Designing a nanobody against glycine cleavage system H protein

How can a binder cover a surface where exposed nonpolar groups lie beside carboxylates that are costly to take out of water? This is the problem posed by a site on the glycine cleavage system H protein of Chlorobium chlorochromatii, formed by strands and their neighbouring loops and helical residues.

Target sequence: MTIPEDLRYTKDHEWMKLLDDGTALVGITDFAQSELGDIVFVELKADGTTLKTHESFGTVEAVKTVADLFAPVAGEIVASNPELASAEVVNQDPYNAWLIKMKVANPAEVEALLDAAAYRQLIGE

Starting nanobody: QVQLVESGGALVQPGGSLRLSCAASGFIFIIRFMRWYRQAPGKEREWVAGISIRSGRASYEDSVEGRFTISRDDARNTVYLQMNSLKPEDTAVYYCAAVRLLGFRRPDYYWGQGTQVTVSS

Predicted structure:
Amino acid sequence: MTIPEDLRYTKDHEWMKLLDDGTALVGITDFAQSELGDIVFVELKADGTTLKTHESFGTVEAVKTVADLFAPVAGEIVASNPELASAEVVNQDPYNAWLIKMKVANPAEVEALLDAAAYRQLIGE
Amino acid sequence: QVQLVESGGALVQPGGSLRLSCAASGFIFIIRFMRWYRQAPGKEREWVAGISIRSGRASYEDSVEGRFTISRDDARNTVYLQMNSLKPEDTAVYYCAAVRLLGFRRPDYYWGQGTQVTVSS
């Protein structure tokens, strides 16, 4: 189970990568995609949507189940990943198949998210 | 707290059509997805089709795409599965499921009793 060291994580199995320009990419972890199984569709809120911390920004529909997607930190959606037209990319390459790009309201909130070691402990059971 | 009643299952010849209904009642405002599953004798229950309550977007398992259509009637709180070009392999008990999303938890599923579809010459 791959857990990149340079990402931040949530208890709901989202990852976040803070970029140099103050935006961040958000996706779901390798653990999350494995638990969901084959993903058939990702539904995301529109660009320009303001999100509170832990507010739903979309849903993942898989063959086996469905799940909410939660904002790791507060901010605004500025883009969605066009590669999601092929939803299976989330299963195949979860750490490159980002879902949304968001403008982060407070970058310090990103620092408070789980690091790879803490996330590994969360799912390592 | 959410009750689902399926109807419309029948015996039909190959190439025929059926429309299944799933009527929902109770605390239905908490439901985010409606899904159809089916279970053939001796097999695991498998997903067939789903519809997002928020957006109305439909999704289908590959073997039924193009033949089956899921739709909803919000006024009647009813979801339909229109099944066309039926094949013997579509024979199964069809179950409606209502899906409640609960924050960080796995979703809650509410199931109907099932309705039998038999495709036989």

Residues are numbered sequentially along each chain, not by an antibody scheme. All structures here are predicted, and every change in binding comes from a computational assessment of them rather than a measurement. Each candidate edits the best design so far, beginning with the starting nanobody.

1. Problem: What follows from changing Leu101 to Ala in CDR3? Solution: Predicted binding is weaker. Leucine rests against the target's Val66, Ala67 and Asp68, whereas the alanine candidate cannot be placed with confidence. A methyl group is probably too short to cover this stretch, and Leu101 stays.

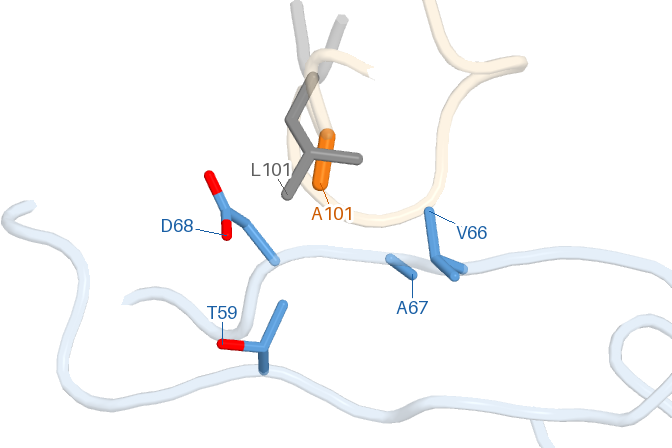
Leu101 to Ala near target Val66, Ala67 and Asp68, with the old side chain gray, the new one orange and target residues blue. Each close-up shows one of several predicted models, with close polar atoms joined by dashes; the text goes by what most predictions agree on, which may be fewer bonds.

2. Problem: How does Arg105 to Leu, in CDR3, fare? Solution: The predicted effect is positive. Arginine has no steady partner, while leucine meets the target's helical Glu35 and Leu36. The gain plausibly comes from burying more nonpolar surface, and the edit is carried forward.

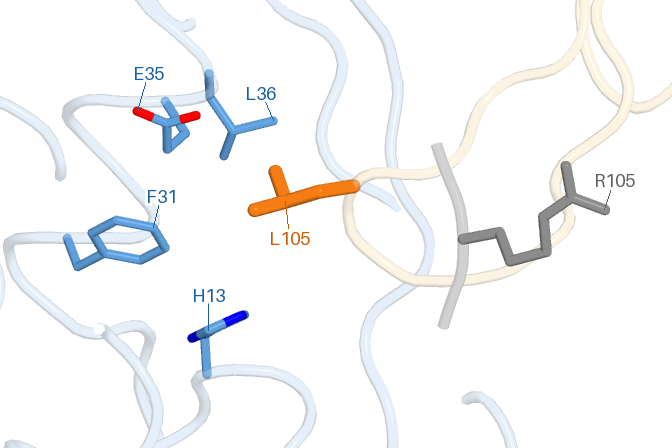
Arg105 to Leu near target His13, Phe31, Glu35 and Leu36, with the old binder laid onto the new pose.

3. Problem: What happens when Arg35 to Trp in CDR1 joins Leu101 to His and Pro107 to Asn in CDR3? Solution: Predicted binding is greatly reduced. Arg35 forms a salt bridge with target Glu61 and hydrogen bonds to the backbone of Ala62 and Val63, a network that neutral tryptophan is unlikely to reproduce. The edits also replace the packing side chain of Leu101 and a proline that grazes target Thr65 and Val66. No reliable pose emerges, no single edit can be blamed, and all are dropped.

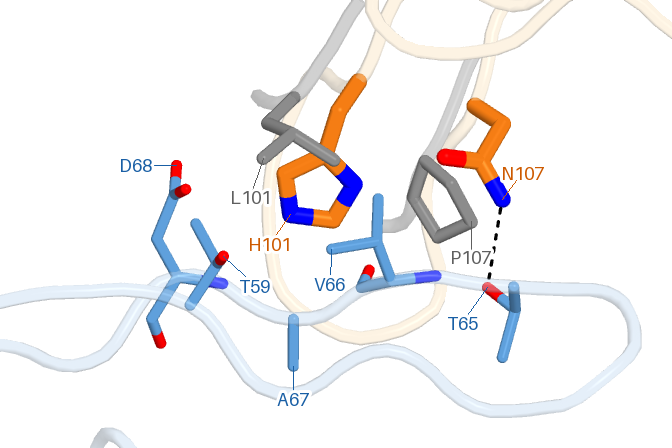
Leu101 to His and Pro107 to Asn near target Thr65, Val66, Ala67 and Asp68.

4. Problem: What is the effect of Phe33 to Met in CDR1, with Ser52 to Ile and Ser59 to Thr in CDR2? Solution: By the model, this candidate is less likely to bind. Methionine keeps the ring's contacts with target Glu61 and Val66 but loses Thr59. Ile52 trades a hydrogen bond to target Glu43 for packing against Glu61, while the binder's new Thr59 retains the hydrogen bond to Glu61. Either loss could matter, and the set is discarded.

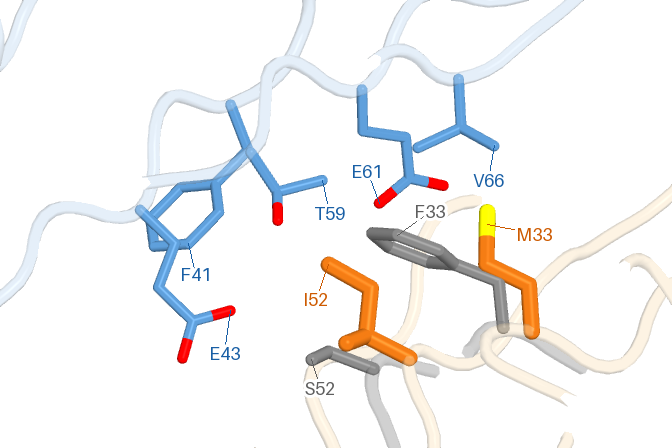
Phe33 to Met and Ser52 to Ile near target Glu43, Thr59, Glu61 and Val66.

5. Problem: With Leu105 now in CDR3, what does Leu101 to Ala do? Solution: The predicted effect is again negative. Without leucine against target Val66, Ala67 and Asp68, the pose is uncertain. Leu105 apparently cannot stand in for that packing, so Leu101 remains.

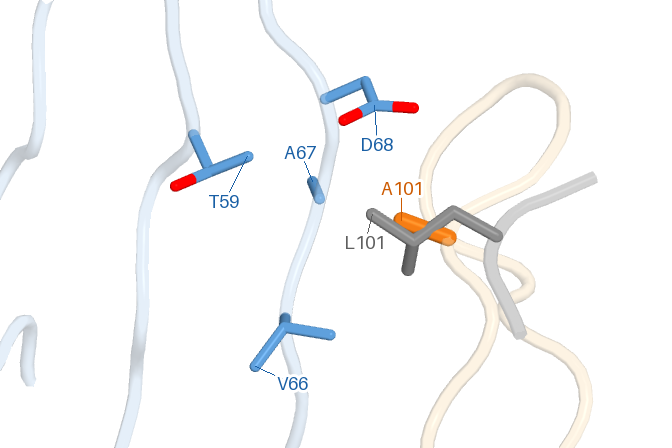
Leu101 to Ala beside target Thr59, Val66, Ala67 and Asp68.

6. Problem: How does the design respond to Ser52 to Phe in CDR2? Solution: Predicted binding is much weaker. Serine donates a hydrogen bond to target Glu43, and the candidate has no dependable pose. Phenylalanine lacks a hydroxyl and may crowd the carboxylate, so serine is kept.

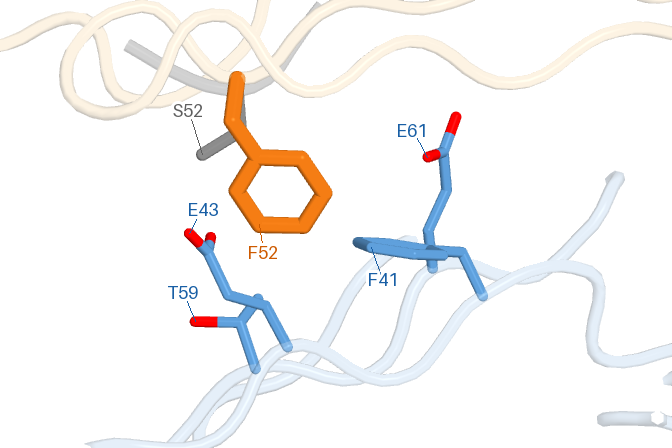
Ser52 to Phe near target Phe41, Glu43, Thr59 and Glu61.

7. Problem: What comes of Phe33 to Val in CDR1, plus Gly50 to Lys and Ser52 to Arg in CDR2? Solution: The predicted effect is strongly negative. The edits remove the ring covering target Thr59, Glu61 and Val66 and put long cations where small residues face Glu61 and Glu43. The charges look complementary, yet the model cannot settle on a pose. Crowding or lost packing may be responsible, and none of the edits is kept.

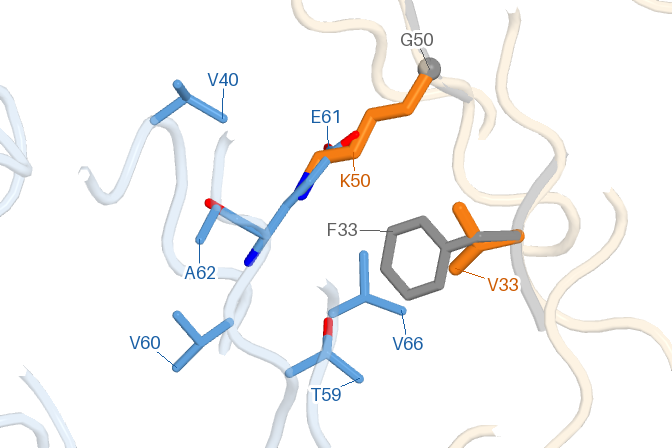
Phe33 to Val and Gly50 to Lys, laid onto the earlier design's pose, near target Val40, Thr59, Glu61 and Val66.

8. Problem: How do Arg54 to Leu, Ser55 to Asn and Arg57 to Lys fare together in CDR2? Solution: Predicted binding is reduced. Leu54 loses arginine's faint contacts with target Glu43, Lys45 and Ser56. However, Asn55 preserves the hydrogen bond to Glu43, Lys57 still lies against Phe41, and both add packing against Glu43. These contacts do not clearly explain the decline, and the set is dropped.

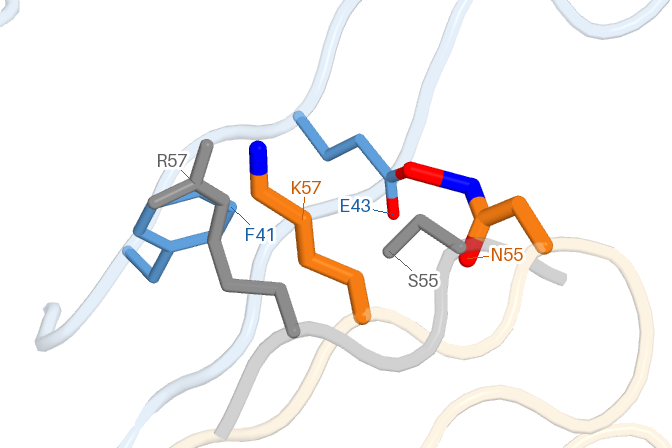
Arg57 to Lys and Ser55 to Asn beside target Phe41 and Glu43.

9. Problem: What does Ser52 to Lys do in CDR2? Solution: The model finds this candidate far less likely to bind. Lysine could in principle pair with target Glu43, serine's hydrogen-bond partner, but no trustworthy pose appears. Fit seems to matter more than charge here, and Ser52 stays.

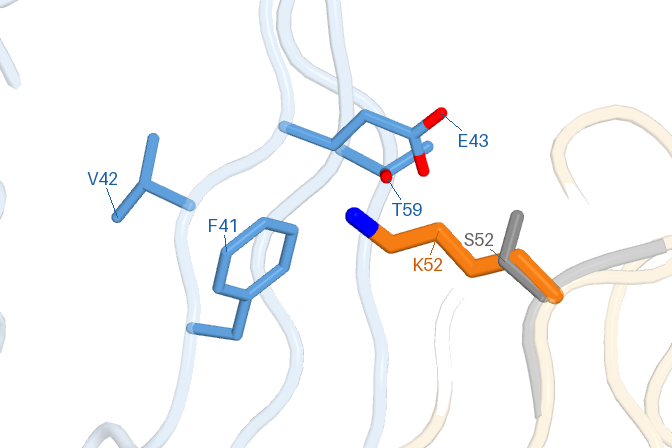
Ser52 to Lys, laid onto the earlier design's pose, near target Phe41, Val42, Glu43 and Thr59.

10. Problem: What follows from Gly50 to Glu in CDR2? Solution: Predicted binding is sharply reduced. Glycine only brushes target Glu61, and the candidate's placement is unresolved. Glutamate probably adds bulk where room is scarce, perhaps with repulsion from Glu61, so glycine is retained.

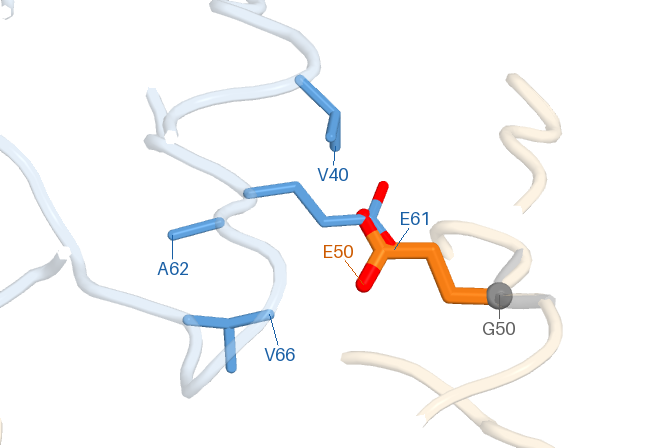
Gly50 to Glu, laid onto the earlier design's pose, near target Val40, Glu61, Ala62 and Val66.

11. Problem: What happens with Ser59 to Asn in CDR2, plus Leu101 to Trp and Tyr109 to Ala in CDR3? Solution: Predicted binding is far weaker. The edits replace the hydroxyl bonded to target Glu61, enlarge the side chain facing Val66, Ala67 and Asp68, and remove a ring that skims Lys64, Thr65 and Val66. With simultaneous edits and no reliable pose, the cause remains open, and nothing is carried forward.

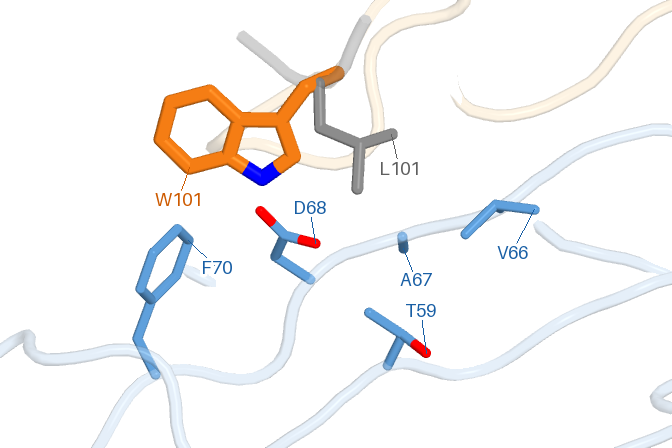
Leu101 to Trp near target Val66, Ala67, Asp68 and Phe70.

12. Problem: How does Phe104 to Val fare in CDR3? Solution: Predicted binding is essentially unchanged. Phenylalanine nestles against target His13, Ala32, Leu36 and Ala67, whereas valine touches Asp12. The backbones of binder Val104 and Gly103 now hydrogen bond to that of target Asp68, and Leu105 gains contacts with target Phe31 and Ala32. These gains may offset the lost ring, but the best design so far keeps Phe104.

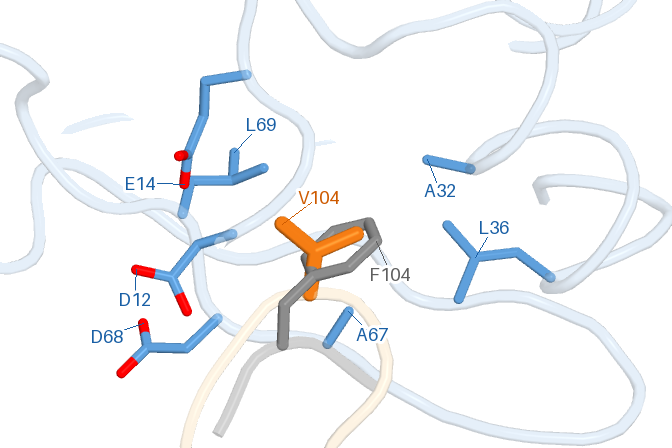
Phe104 to Val near target Asp12, Ala32, Leu36, Ala67 and Asp68.

13. Problem: What is the effect of Arg54 to Glu in CDR2? Solution: Predicted binding is improved. Arginine only grazes target Glu43, Lys45 and Ser56, and glutamate has no lasting partner, so direct contacts do not explain why this charge reversal helps. Glu54 joins Leu105 in the best design so far.

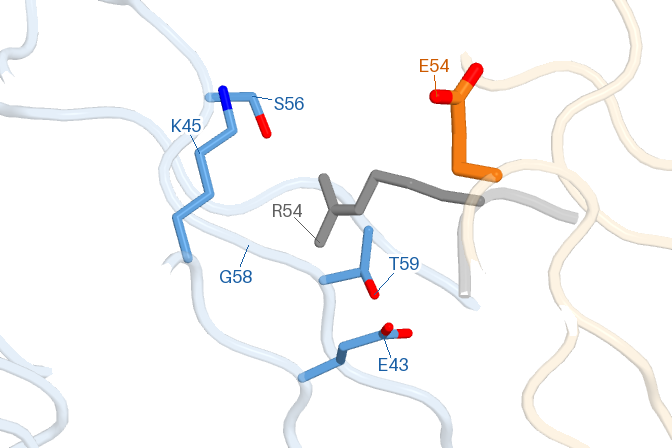
Arg54 to Glu near target Glu43, Lys45 and Ser56.

14. Problem: With Glu54 now in CDR2, what does Ser52 to Phe do? Solution: The predicted effect is strongly negative once more. Serine makes only light contact with target Glu43 in this model, while phenylalanine presses against Phe41, Glu43 and Glu61. Binder Arg32 also gains a hydrogen bond to target Thr59, and Arg35 packs against Glu61. Covering carboxylates with a bulky nonpolar ring may cost more than these contacts return, so Ser52 remains.

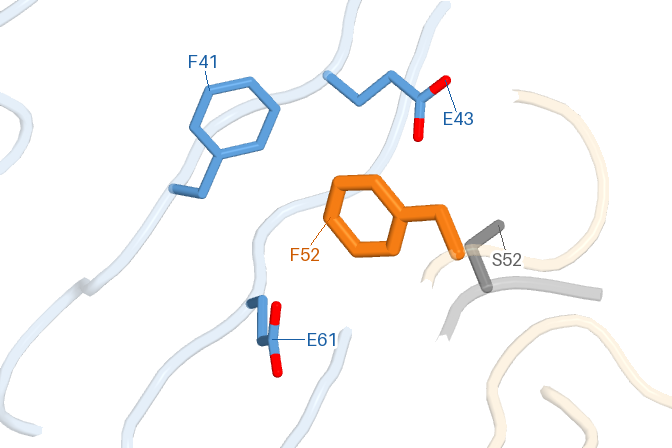
Ser52 to Phe beside target Phe41, Glu43 and Glu61.

15. Problem: What comes of Arg32 to Lys in CDR1, Arg57 to His in CDR2 and Val99 to Ile in CDR3? Solution: Predicted binding is stronger. Each position keeps its target partner: Lys32 forms the salt bridge with Asp68, His57 lies against Phe41, and Ile99 meets Val66. Binder Arg35 gains packing against Glu61, although Glu54 now sits near the like charge of target Glu43. A closer fit may explain the gain, but no edit can be credited alone. All three are carried forward.

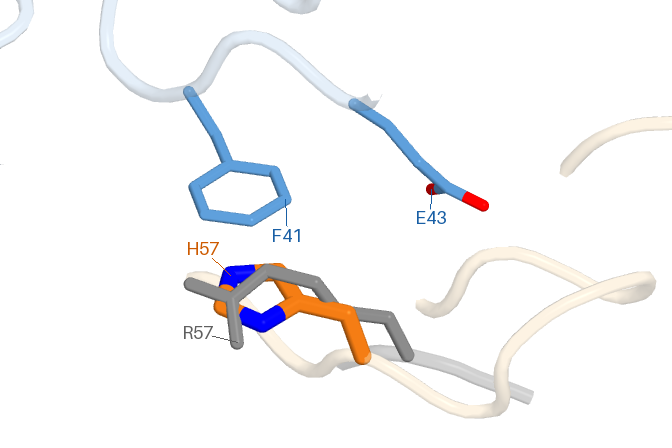
Arg57 to His beside target Phe41 and Glu43.

16. Problem: How does the design respond to Arg106 to Asp in CDR3? Solution: The predicted effect is about neutral. Neither residue holds a steady contact with the target, which probably explains why reversing the charge matters little. Arg106 stays.

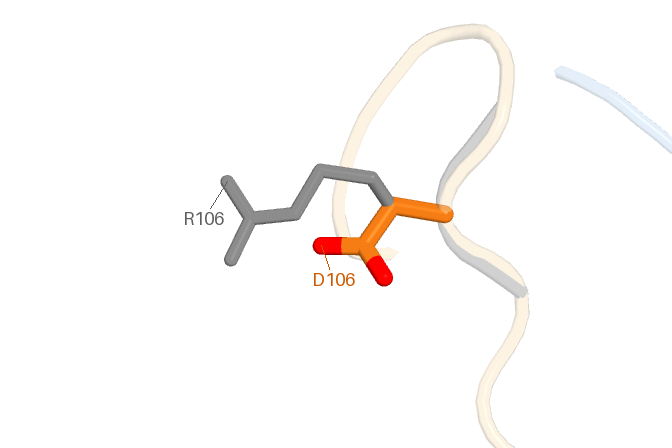
Arg106 to Asp, with no target residue close enough to be drawn.

The best design overall is candidate 15, which carries Arg32 to Lys, Arg54 to Glu, Arg57 to His, Val99 to Ile and Arg105 to Leu. Its predicted binding is much stronger than the starting nanobody's, and its interface is modelled with moderate confidence.

Final sequence: QVQLVESGGALVQPGGSLRLSCAASGFIFIIKFMRWYRQAPGKEREWVAGISIESGHASYEDSVEGRFTISRDDARNTVYLQMNSLKPEDTAVYYCAAIRLLGFLRPDYYWGQGTQVTVSS

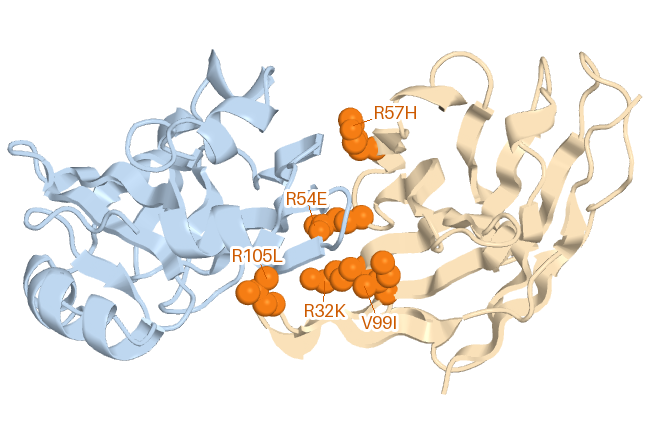
The whole final complex, with the target pale blue, the binder pale orange and side chains that differ from the start as orange spheres.

The predictions favor a binder that gives this target's acids polar partners: a cation at position 32 for Asp68, Arg35 for Glu61 and the nearby backbone, and small hydroxyl side chains at 52 and 55 for Glu43 and at 59 for Glu61. Around these, they favor nonpolar packing, with binder Phe33, Ile99 and Leu101 over target Val66, framework Trp47 against Val40 and Val63, and Phe104 and Leu105 at Leu36, while His57 covers Phe41. Single edits support Ser52, Leu101 and Leu105 most directly, along with Glu54, whose benefit is unexplained. The other assignments rest largely on modelled contacts and combined edits. The predictions disfavor trimming Leu101 to alanine and placing large side chains at 50 or 52, even when their charge complements the target's.